How does a nanobody grip a surface on which small polar side chains and acidic groups are interspersed with hydrocarbon? That is the problem posed by this largely helical site on a WXG100 family type VII secretion target from Nocardia, where any polar group buried by binding needs a partner to replace the water it gives up. All structures and binding outcomes here come from computational prediction, and none is measured.

Target sequence: MGSRTREGYPIPADKNPFGLSAELIFPYDQAATLVTAAQRVGNTAVRGQVELIRKMLGNPNDVSTVLGAWQTAISELTMSIDGSDDGNGLTTARASVNARWNGSAKDAAVAYLDQLLEMTPAQRTVMKEITDQINNFSALVTQNYATAIVHITKYAAIVAELSGGLLEEIREALTLDGGSIETKILEALGQFMEETGKVIESVITYKNNLAGTMDAIITRAGEIAVPAAIAPDALDTTGWQPRNPTGPGWGSPS

Starting nanobody: QVQLVESGGGLVQAGGSLRLSCAASRRTFIGAEMAWFRQAPGKEREFVAKISYSGRYKTYGDSVKGRFTISRDNAEYLVYLQMDSLKPEDTAVYYCAAKRYVLSGGRFSPDNYWGQGTQVTVSS

The two are predicted to dock like this:
């Protein structure tokens, strides 16, 4: 037991633990073919590259959870501004206070709500930008992963053909040109390393550029002007007067 | 993947009350906007209510405003629909939904996870 584990690429019982669509399922059988061929010819780099590709998506369910949390935060901010069936937002509270009350405390409250409302578009924009950047990065990683696993499948077929599927005439021609089957396998593995290396480098380059983009977003978030806390005595409601003491929603003291 | 499980449906007379529950896994529930939909025979699925993750912001369909109340228990991963003053036209299969991003076509996009539904029948 263990010659496959010791000498080859391990194949798990569950090949699709994240429930991915068929084109994104890691090609374990083809990866095993490729790694086995690499081991037979003394190549020690292919296994590491295949492992990098296998891990490239990380946990898509965790990405889904993070995106959901950000989208929920955006929705809650929007509802805190616009209100809902069960509660006022800033807009509706401002309108109600302005319509129903008089006095300097009401004027101060309305002015303060107007200051808060002026900053809310920038807040929503920052949150949306963060959400978009997370999804854009995840989409680019997924696209490059899909390309990389196609390369695994392609080069696994090539090395399988070279290892034992060749017609005698083709095998003879390969060796007569001064090359061995082992040399042709090494060349195919070299091409695999090069093509998948480009895919991995594209992801790393995007990740590095994303760090700068996220820093710029965070800087803009820190520049959002937050109004100073309103003075406690400016909100003292003991001096508030209803605009219509007997009007809708407010009764007489009697 | 994780599923939503509705319960509490049944037969009730007009004017009566019923409380539906929806249980979700932590992964489906955390950060999610939760909703109830319903579908009567021969009709399209109709929005009933939704609730923000904090529970502070609730929206109702026009046909149920003032009669139905949505709530959530974030500690137990539960969503409730309290249905009061029930009418025969409230008869439907009621579905719990959670909005969650899913990987499709190489990109994460929002989609609803649905429960299997629970039957509510209001007799006249």
């Amino acid at each position: 037991m263990g010659s496959r584990t010791r000498e080859g690429y391990p194949i798990p019982a569950d090949k699709n633990p994240f429930g991915l669509s068929a084109e994104l399922i890691f090609p374990y059988d083809q990866a095993a073919t490729l790694v086995t061929a690499a081991q037979r010819v003394g190549n020690t780099a292919v296994r590491g590259q295949v492992e990098l590709i296998r891990k490239m998506l990380g946990n898509p369910n965790d990405v889904s959870t993070v995106l959901g949390a950000w989208q929920t935060a955006i929705s809650e901010l929007t509802m805190s501004i616009d209100g809902s069936d069960d509660g006022n937002g800033l807009t509706t509270a401002r309108a109600s206070v302005n319509a129903r009350w008089n006095g300097s405390a009401k004027d101060a409250a309305v002015a303060y709500l107007d200051q808060l409302l002026e900053m809310t578009p920038a807040q929503r924009t920052v949150m949306k930008e963060i959400t978009d950047q997370i999804n854009n990065f995840s989409a680019l990683v997924t696209q490059n992963y899909a390309t990389a696993i196609v390369h695994i499948t392609k080069y696994a077929a090539i090395v399988a053909e070279l290892s034992g599927g060749l017609l005698e005439e083709i095998r003879e021609a390969l060796t007569l040109d001064g090359g061995s089957i082992e040399t042709k396998i090494l060349e195919a593995l070299g091409q695999f390393m090069e093509e998948t290396g480009k895919v991995i480098e594209s992801v790393i380059t995007y990740k590095n550029n994303l760090a700068g983009t996220m820093d710029a977003i965070i800087t803009r978030a820190g520049e959002i002007a937050v109004p100073a806390a309103i003075a406690p005595d400016a909100l003292d409601t003991t001096g508030w007067q209803p605009r219509n003491p007997t009007g809708p929603g407010w009764g007489s003291p009697s | 993947q994780v599923q939503l499980v509705e319960s509490g449906g049944g037969l009730v007379q007009a004017g009566g009350s019923l409380r539906l529950s929806c249980a979700a896994s932590r992964r489906t529930f955390i950060g999610a906007e939760m909703a109830w939909f319903r579908q009567a025979p021969g009709k399209e699925r109709e929005f009933v209510a939704k609730i923000s993750y904090s529970g502070r912001y609730k929206t109702y369909g026009d046909s149920v405003k003032g009669r139905f109340t949505i709530s959530r228990d974030n500690a137990e991963y539960l969503v409730y629909l309290q249905m009061d003053s029930l009418k025969p036209e409230d008869t439907a299969v009621y579905y719990c939904a959670a909005k969650r991003y899913v990987l499709s076509g190489g990109r994460f996009s929002p989609d609803n996870y649905w429960g299997q539904g629970t039957q509510v029948t209001v007799s006249s």

Numbering runs sequentially along each chain, not by an antibody scheme. Mutations are always in the binder, and each variant is compared with the template, the best design so far.

The first variant is F108Q, in CDR3. Phe108 rests against the target's Pro60, Val63, Ser64, Leu67 and Ser138, and its backbone hydrogen bonds to target Asn135. Predicted binding is weaker. The model cannot place the variant with confidence, so there are no contacts to interpret, though an amide is plausibly a poor substitute for a ring on this largely nonpolar patch.

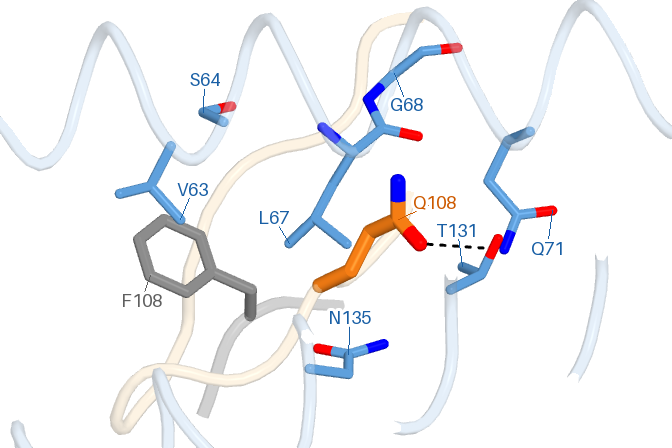
F108Q near target Val63, Ser64, Leu67 and Asn135, with the old side chain gray, the new one orange and target residues blue. Here and below, any dashes link polar atoms that lie close in one sampled model; the description keeps to bonds found in a majority of the models.

R27K/L103R alters Arg27 in CDR1, which lies against target Asn61, and Leu103 in CDR3, which grazes target Leu20, Leu24 and Thr142. The pair is inferior by the score. No reliable pose emerges. A charge beside two leucines may be costly, but the two mutations cannot be separated.

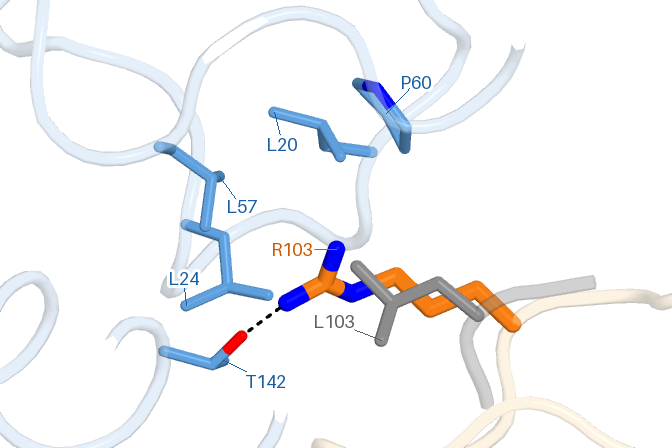
L103R with target Leu20, Leu24, Leu57, Pro60 and Thr142.

G106M adds a side chain to a CDR3 glycine that only brushes target Ala139 and Thr142. Predicted binding is stronger, and this becomes the template. Met106 reaches the target's Leu24, Thr142, Gln143 and Ala146, where its flexible, nonpolar chain probably covers surface that glycine leaves bare.

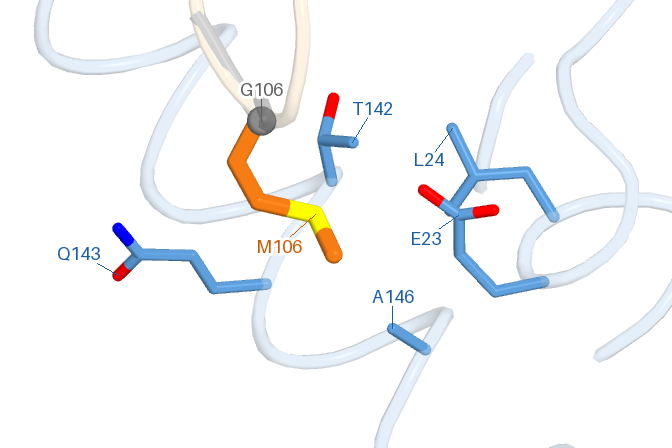
G106M with target Glu23, Leu24, Thr142, Gln143 and Ala146.

In CDR1, G31T replaces a glycine whose backbone hydrogen bonds to target Thr72. The score rates the variant superior, so Thr31 is carried forward. It settles against target Thr65 and Gly68, and binder Tyr60 gains a hydrogen bond to target Asp86. A glycine on a helix face leaves a shallow hollow, which a compact side chain may fill well.

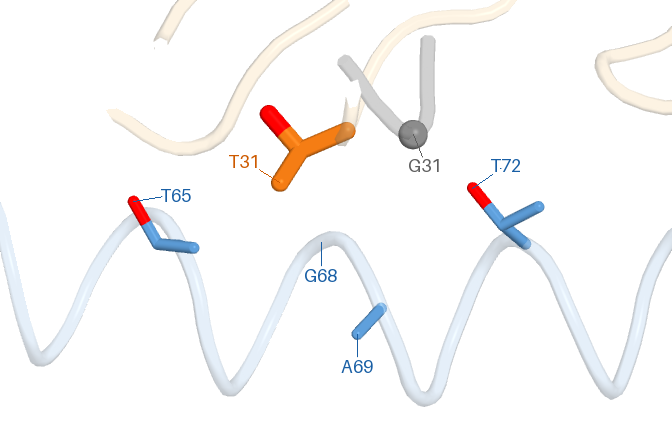
G31T with target Thr65, Gly68, Ala69 and Thr72.

Y57G removes a CDR2 ring that lies on target Met79, Ser80 and Ser84. Predicted binding is about the same, and the template keeps Tyr57. Gly57 hardly meets the target, and binder Ser52 and Lys58 lose hydrogen bonds. Binder Arg56, however, gains a salt bridge to target Glu76 and a hydrogen bond to Ser80, which may offset the losses.

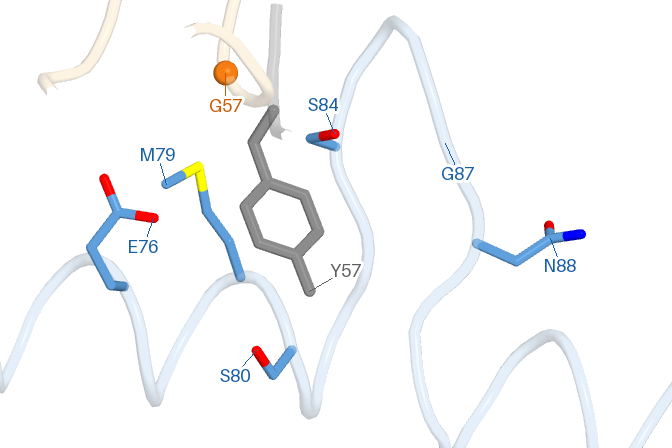
Y57G with target Glu76, Met79, Ser80 and Ser84.

G105H puts an imidazole on a CDR3 glycine in faint contact with target Leu24. This variant is far inferior by the score. His105 hydrogen bonds to target Ser138 and presses on Ala139 and Thr142. Binder residues 106 to 108 use that same surface in the template, so the histidine may be forcing the loop into a poorer arrangement.

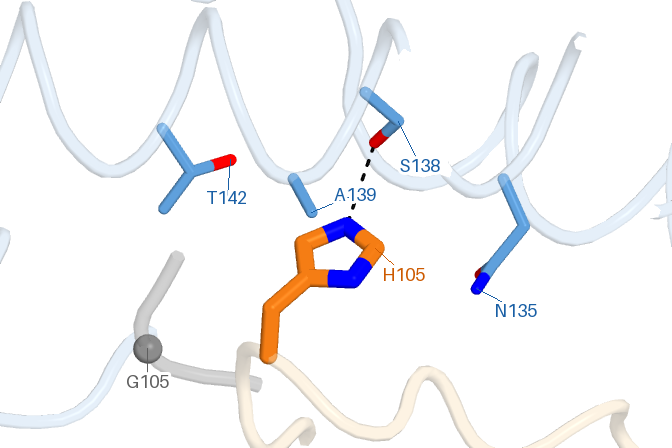
G105H with target Asn135, Ser138, Ala139 and Thr142, the old binder superimposed on the new pose.

Y57G/F108Q exchanges two rings at once, one on target Met79, Ser80 and Ser84, the other on the patch around target Val63 and Leu67. The model predicts weaker binding. Gly57 makes little contact, while Gln108 stays in the patch and hydrogen bonds to target Ser64 and the Pro60 backbone. Since Y57G alone is neutral, the likely lesson is that these bonds do not repay the loss of the phenyl ring.

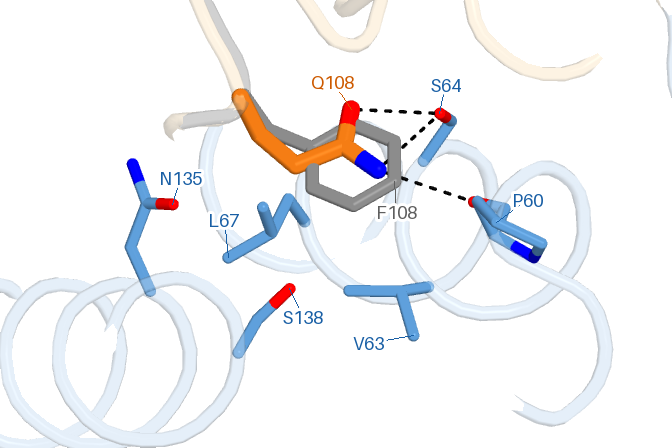
F108Q with target Pro60, Val63, Ser64, Leu67, Asn135 and Ser138.

M106G restores the original glycine in place of the methionine that covers target Leu24, Thr142, Gln143 and Ala146. By the score, the reversion is inferior. Gly106 merely skims target Ser138, Ala139 and Thr142, supporting the idea that the methionine's packing is what helps.

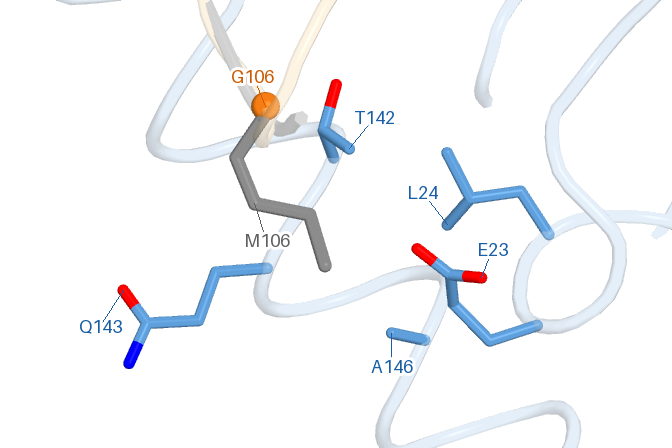
M106G with target Glu23, Leu24, Thr142, Gln143 and Ala146.

Y101H changes a CDR3 tyrosine that spans target Ser64, Leu67, Gly68 and Gln71, with a backbone hydrogen bond to Ser64. Predicted binding weakens. His101 keeps that bond and still meets Leu67 and Gln71, but no longer packs against Ser64 or Gly68. The smaller, more polar ring seems to cover the helix less well.

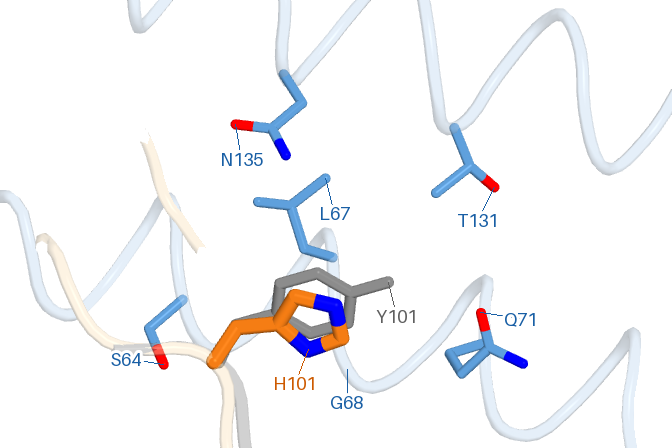
Y101H with target Ser64, Leu67, Gly68 and Gln71.

T59Y/N112T combines mutations at Thr59 in CDR2, lightly touching target Ser84 and Asp85, and Asn112 in CDR3, which has no persistent target contact. The variant is superior by the score, and both mutations enter the template. Tyr59 lies on target Met79 and Ser84 and hydrogen bonds to the Gly83 backbone, while Thr112 stays clear. Binder Arg100 gains a hydrogen bond to the target's Asn61 backbone, and binder Tyr60 loses its bond to Asp86. The contacts point to the tyrosine, but this variant does not isolate it.

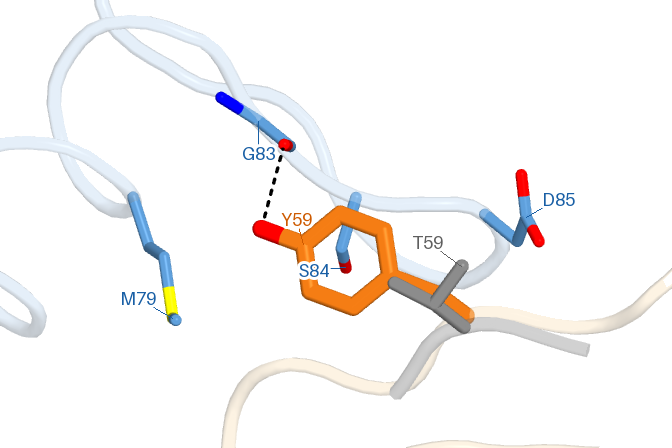
T59Y with target Met79, Gly83, Ser84 and Asp85.

F108Q is now applied to this template, where Phe108 still occupies the patch from target Pro60 to Leu67. Predicted binding is much weaker. Gln108 ends up at target Ser21, away from the original site, and binder Thr31, Tyr60 and Arg100 lose contacts. The ring apparently helps hold the whole pose.

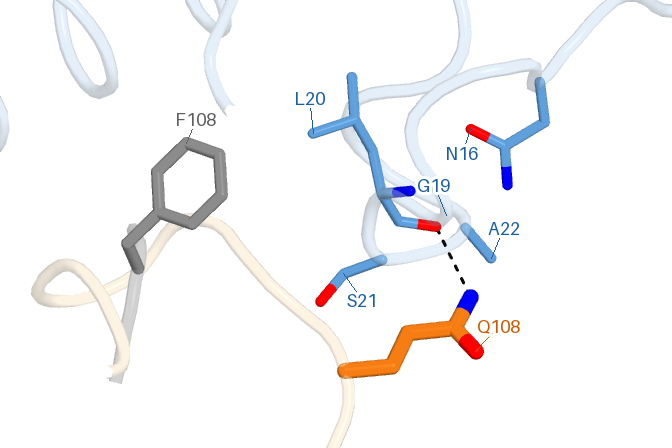
F108Q with target Asn16, Gly19, Leu20, Ser21 and Ala22, the old binder superimposed on the new pose.

S54D/Y101P changes Ser54 in CDR2, which hydrogen bonds to target Glu76 through both backbone and side chain, and Tyr101, the ring spanning target Ser64 to Gln71. The score places it far below the template. Asp54 brings a negative charge close to Glu76, and binder Tyr53 loses its backbone bond to that glutamate, although binder Arg56 gains a salt bridge there. Pro101 keeps the Ser64 bond but does not reach Gln71. Repulsion and lost ring coverage could both contribute.

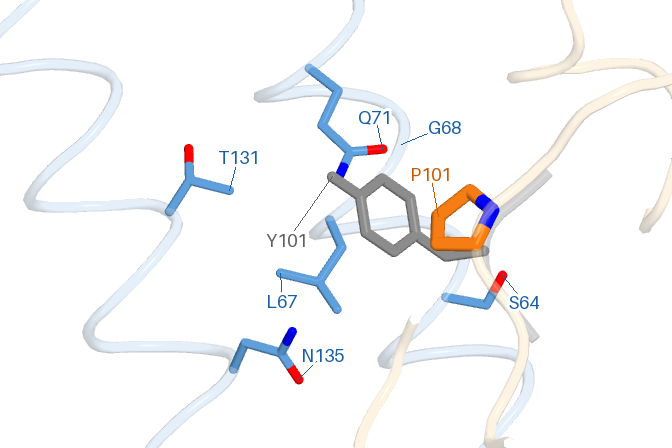
Y101P with target Ser64, Leu67, Gly68 and Gln71.

F108V puts a small, branched hydrocarbon where the ring meets target Pro60, Val63, Ser64, Leu67 and Ser138. Predicted binding falls sharply. Val108 keeps the Asn135 backbone bond but packs against only Ser64 and Leu67, and binder Arg100 and Tyr101 lose their hydrogen bonds to Ser64. Nonpolar character alone appears insufficient without the ring's size and shape.

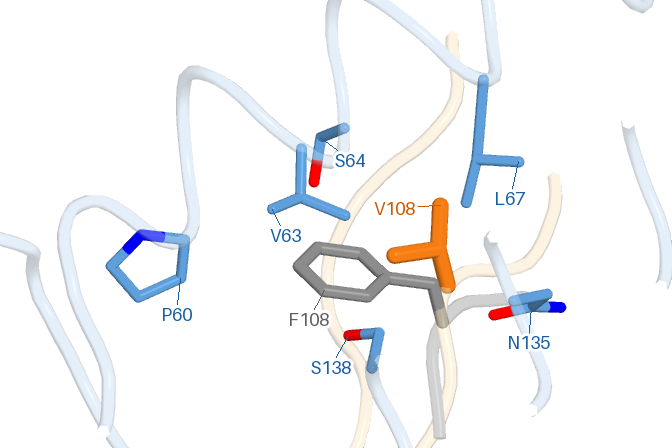
F108V with target Pro60, Val63, Ser64, Leu67, Asn135 and Ser138.

Y57G/F108Q returns on the Tyr59 template, again replacing the rings on target Met79 and on the Val63 and Leu67 patch. Here it is far inferior by the score. Gly57 barely reaches the target, Gln108 has no lasting contact, and binder Thr31 and Ser52 lose packing. As with F108Q alone, the CDR3 anchor seems to have let go.

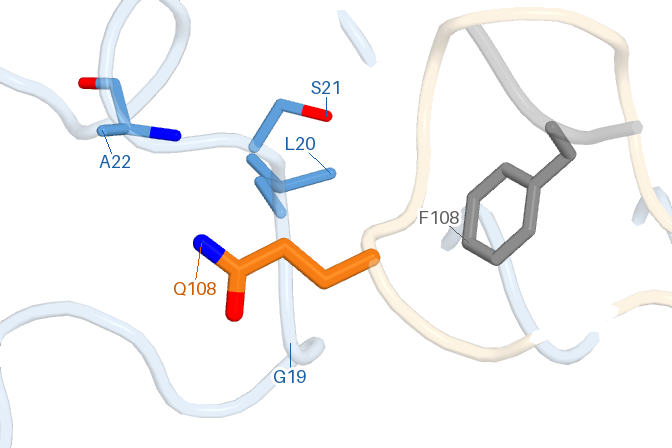
F108Q with target Gly19, Leu20, Ser21 and Ala22, the old binder superimposed on the new pose.

A32S/F108Q adds a hydroxyl to CDR1 Ala32, which just touches target Thr72, and again exchanges the ring beside target Val63 and Leu67. Binding is predicted to be much weaker. No trustworthy pose results. F108Q alone does similar damage, so little can be inferred about Ser32.

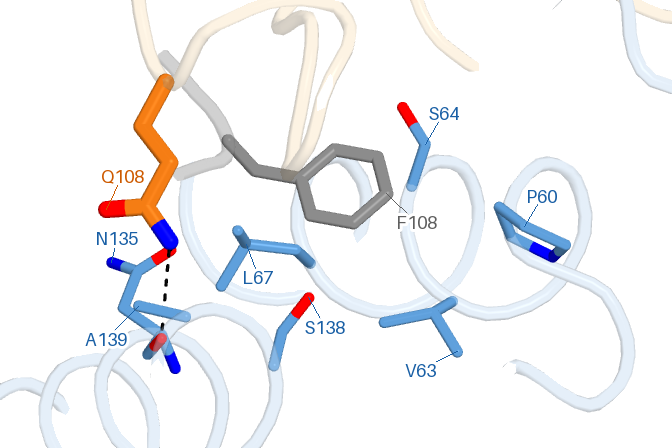
F108Q with target Pro60, Val63, Ser64, Leu67, Asn135 and Ala139.

T28I/F108Q pairs that same ring exchange with a mutation at CDR1 Thr28, which makes no regular target contact. This variant is far inferior by the score. Its placement is too uncertain to yield contacts, and losing Phe108 could account for the result whatever Ile28 does.

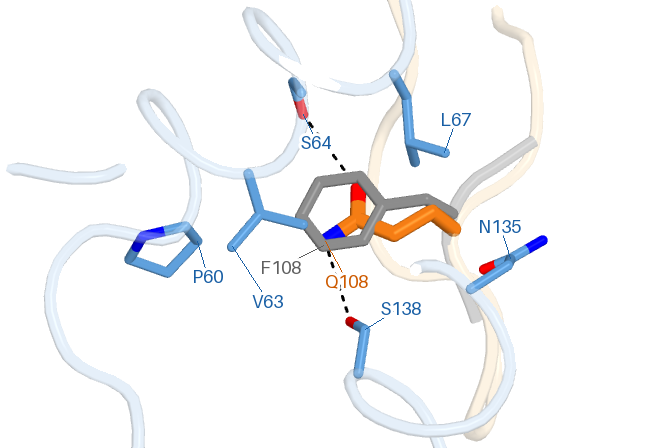
F108Q with target Pro60, Val63, Ser64, Leu67, Asn135 and Ser138.

Y59G strips off the tyrosine that lies on target Met79 and Ser84 and bonds to the Gly83 backbone. Predicted binding is weaker. Gly59 retains only a slight contact with target Asp85. This suggests that the tyrosine side chain contributes, although glycine may also loosen the binder's backbone.

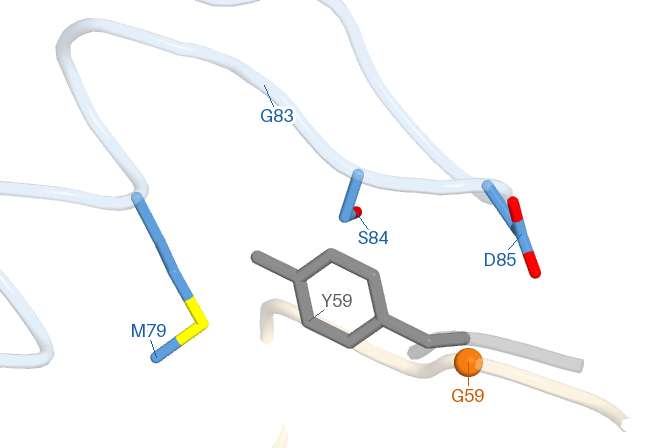
Y59G with target Met79, Gly83, Ser84 and Asp85.

The best design is therefore G31T/T59Y/G106M/N112T. Its interface is confidently modelled, and its predicted binding is much stronger than that of the starting nanobody.

Final sequence: QVQLVESGGGLVQAGGSLRLSCAASRRTFITAEMAWFRQAPGKEREFVAKISYSGRYKYYGDSVKGRFTISRDNAEYLVYLQMDSLKPEDTAVYYCAAKRYVLSGMRFSPDTYWGQGTQVTVSS

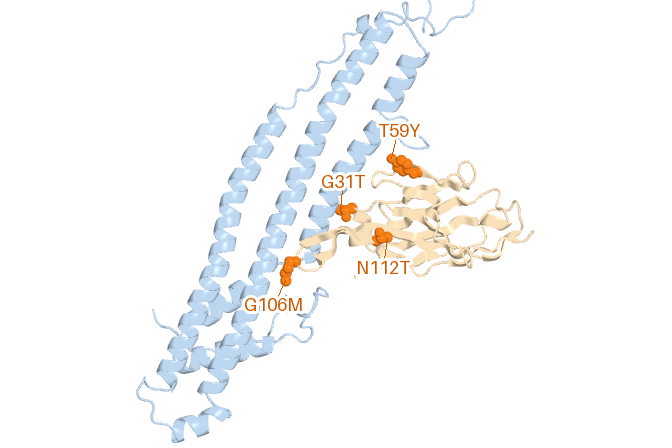
The final complex, with the target pale blue, the binder pale orange and side chains that differ from the start as orange spheres.

Against this target, the predictions favor an aromatic core in CDR3: phenylalanine at 108 on the target's Pro60, Val63 and Leu67 patch, and tyrosine at 101 along target Ser64 to Gln71. Around that core they favor filling unused surface, with methionine at 106 against target Leu24 and Ala146, a compact threonine at 31 over target Gly68, and probably tyrosine at 59 beside target Met79. Tyr57 appears more dispensable.

The modelled interface also retains polar contacts, mostly untested individually. Binder Ser52, Tyr53 and Ser54 bond to target Glu76, binder Lys58, Tyr60 and Lys65 to target Asp85, and binder Arg100 and Arg107 to target Ser64 and Asn136, respectively.

The predictions argue against glutamine or valine at 108, histidine at 101 or in place of Gly105, and glycine at 59 or 106. On evidence from paired mutations only, they also caution against an acid at 54 facing target Glu76, proline at 101, and arginine at 103 beside the target's leucines.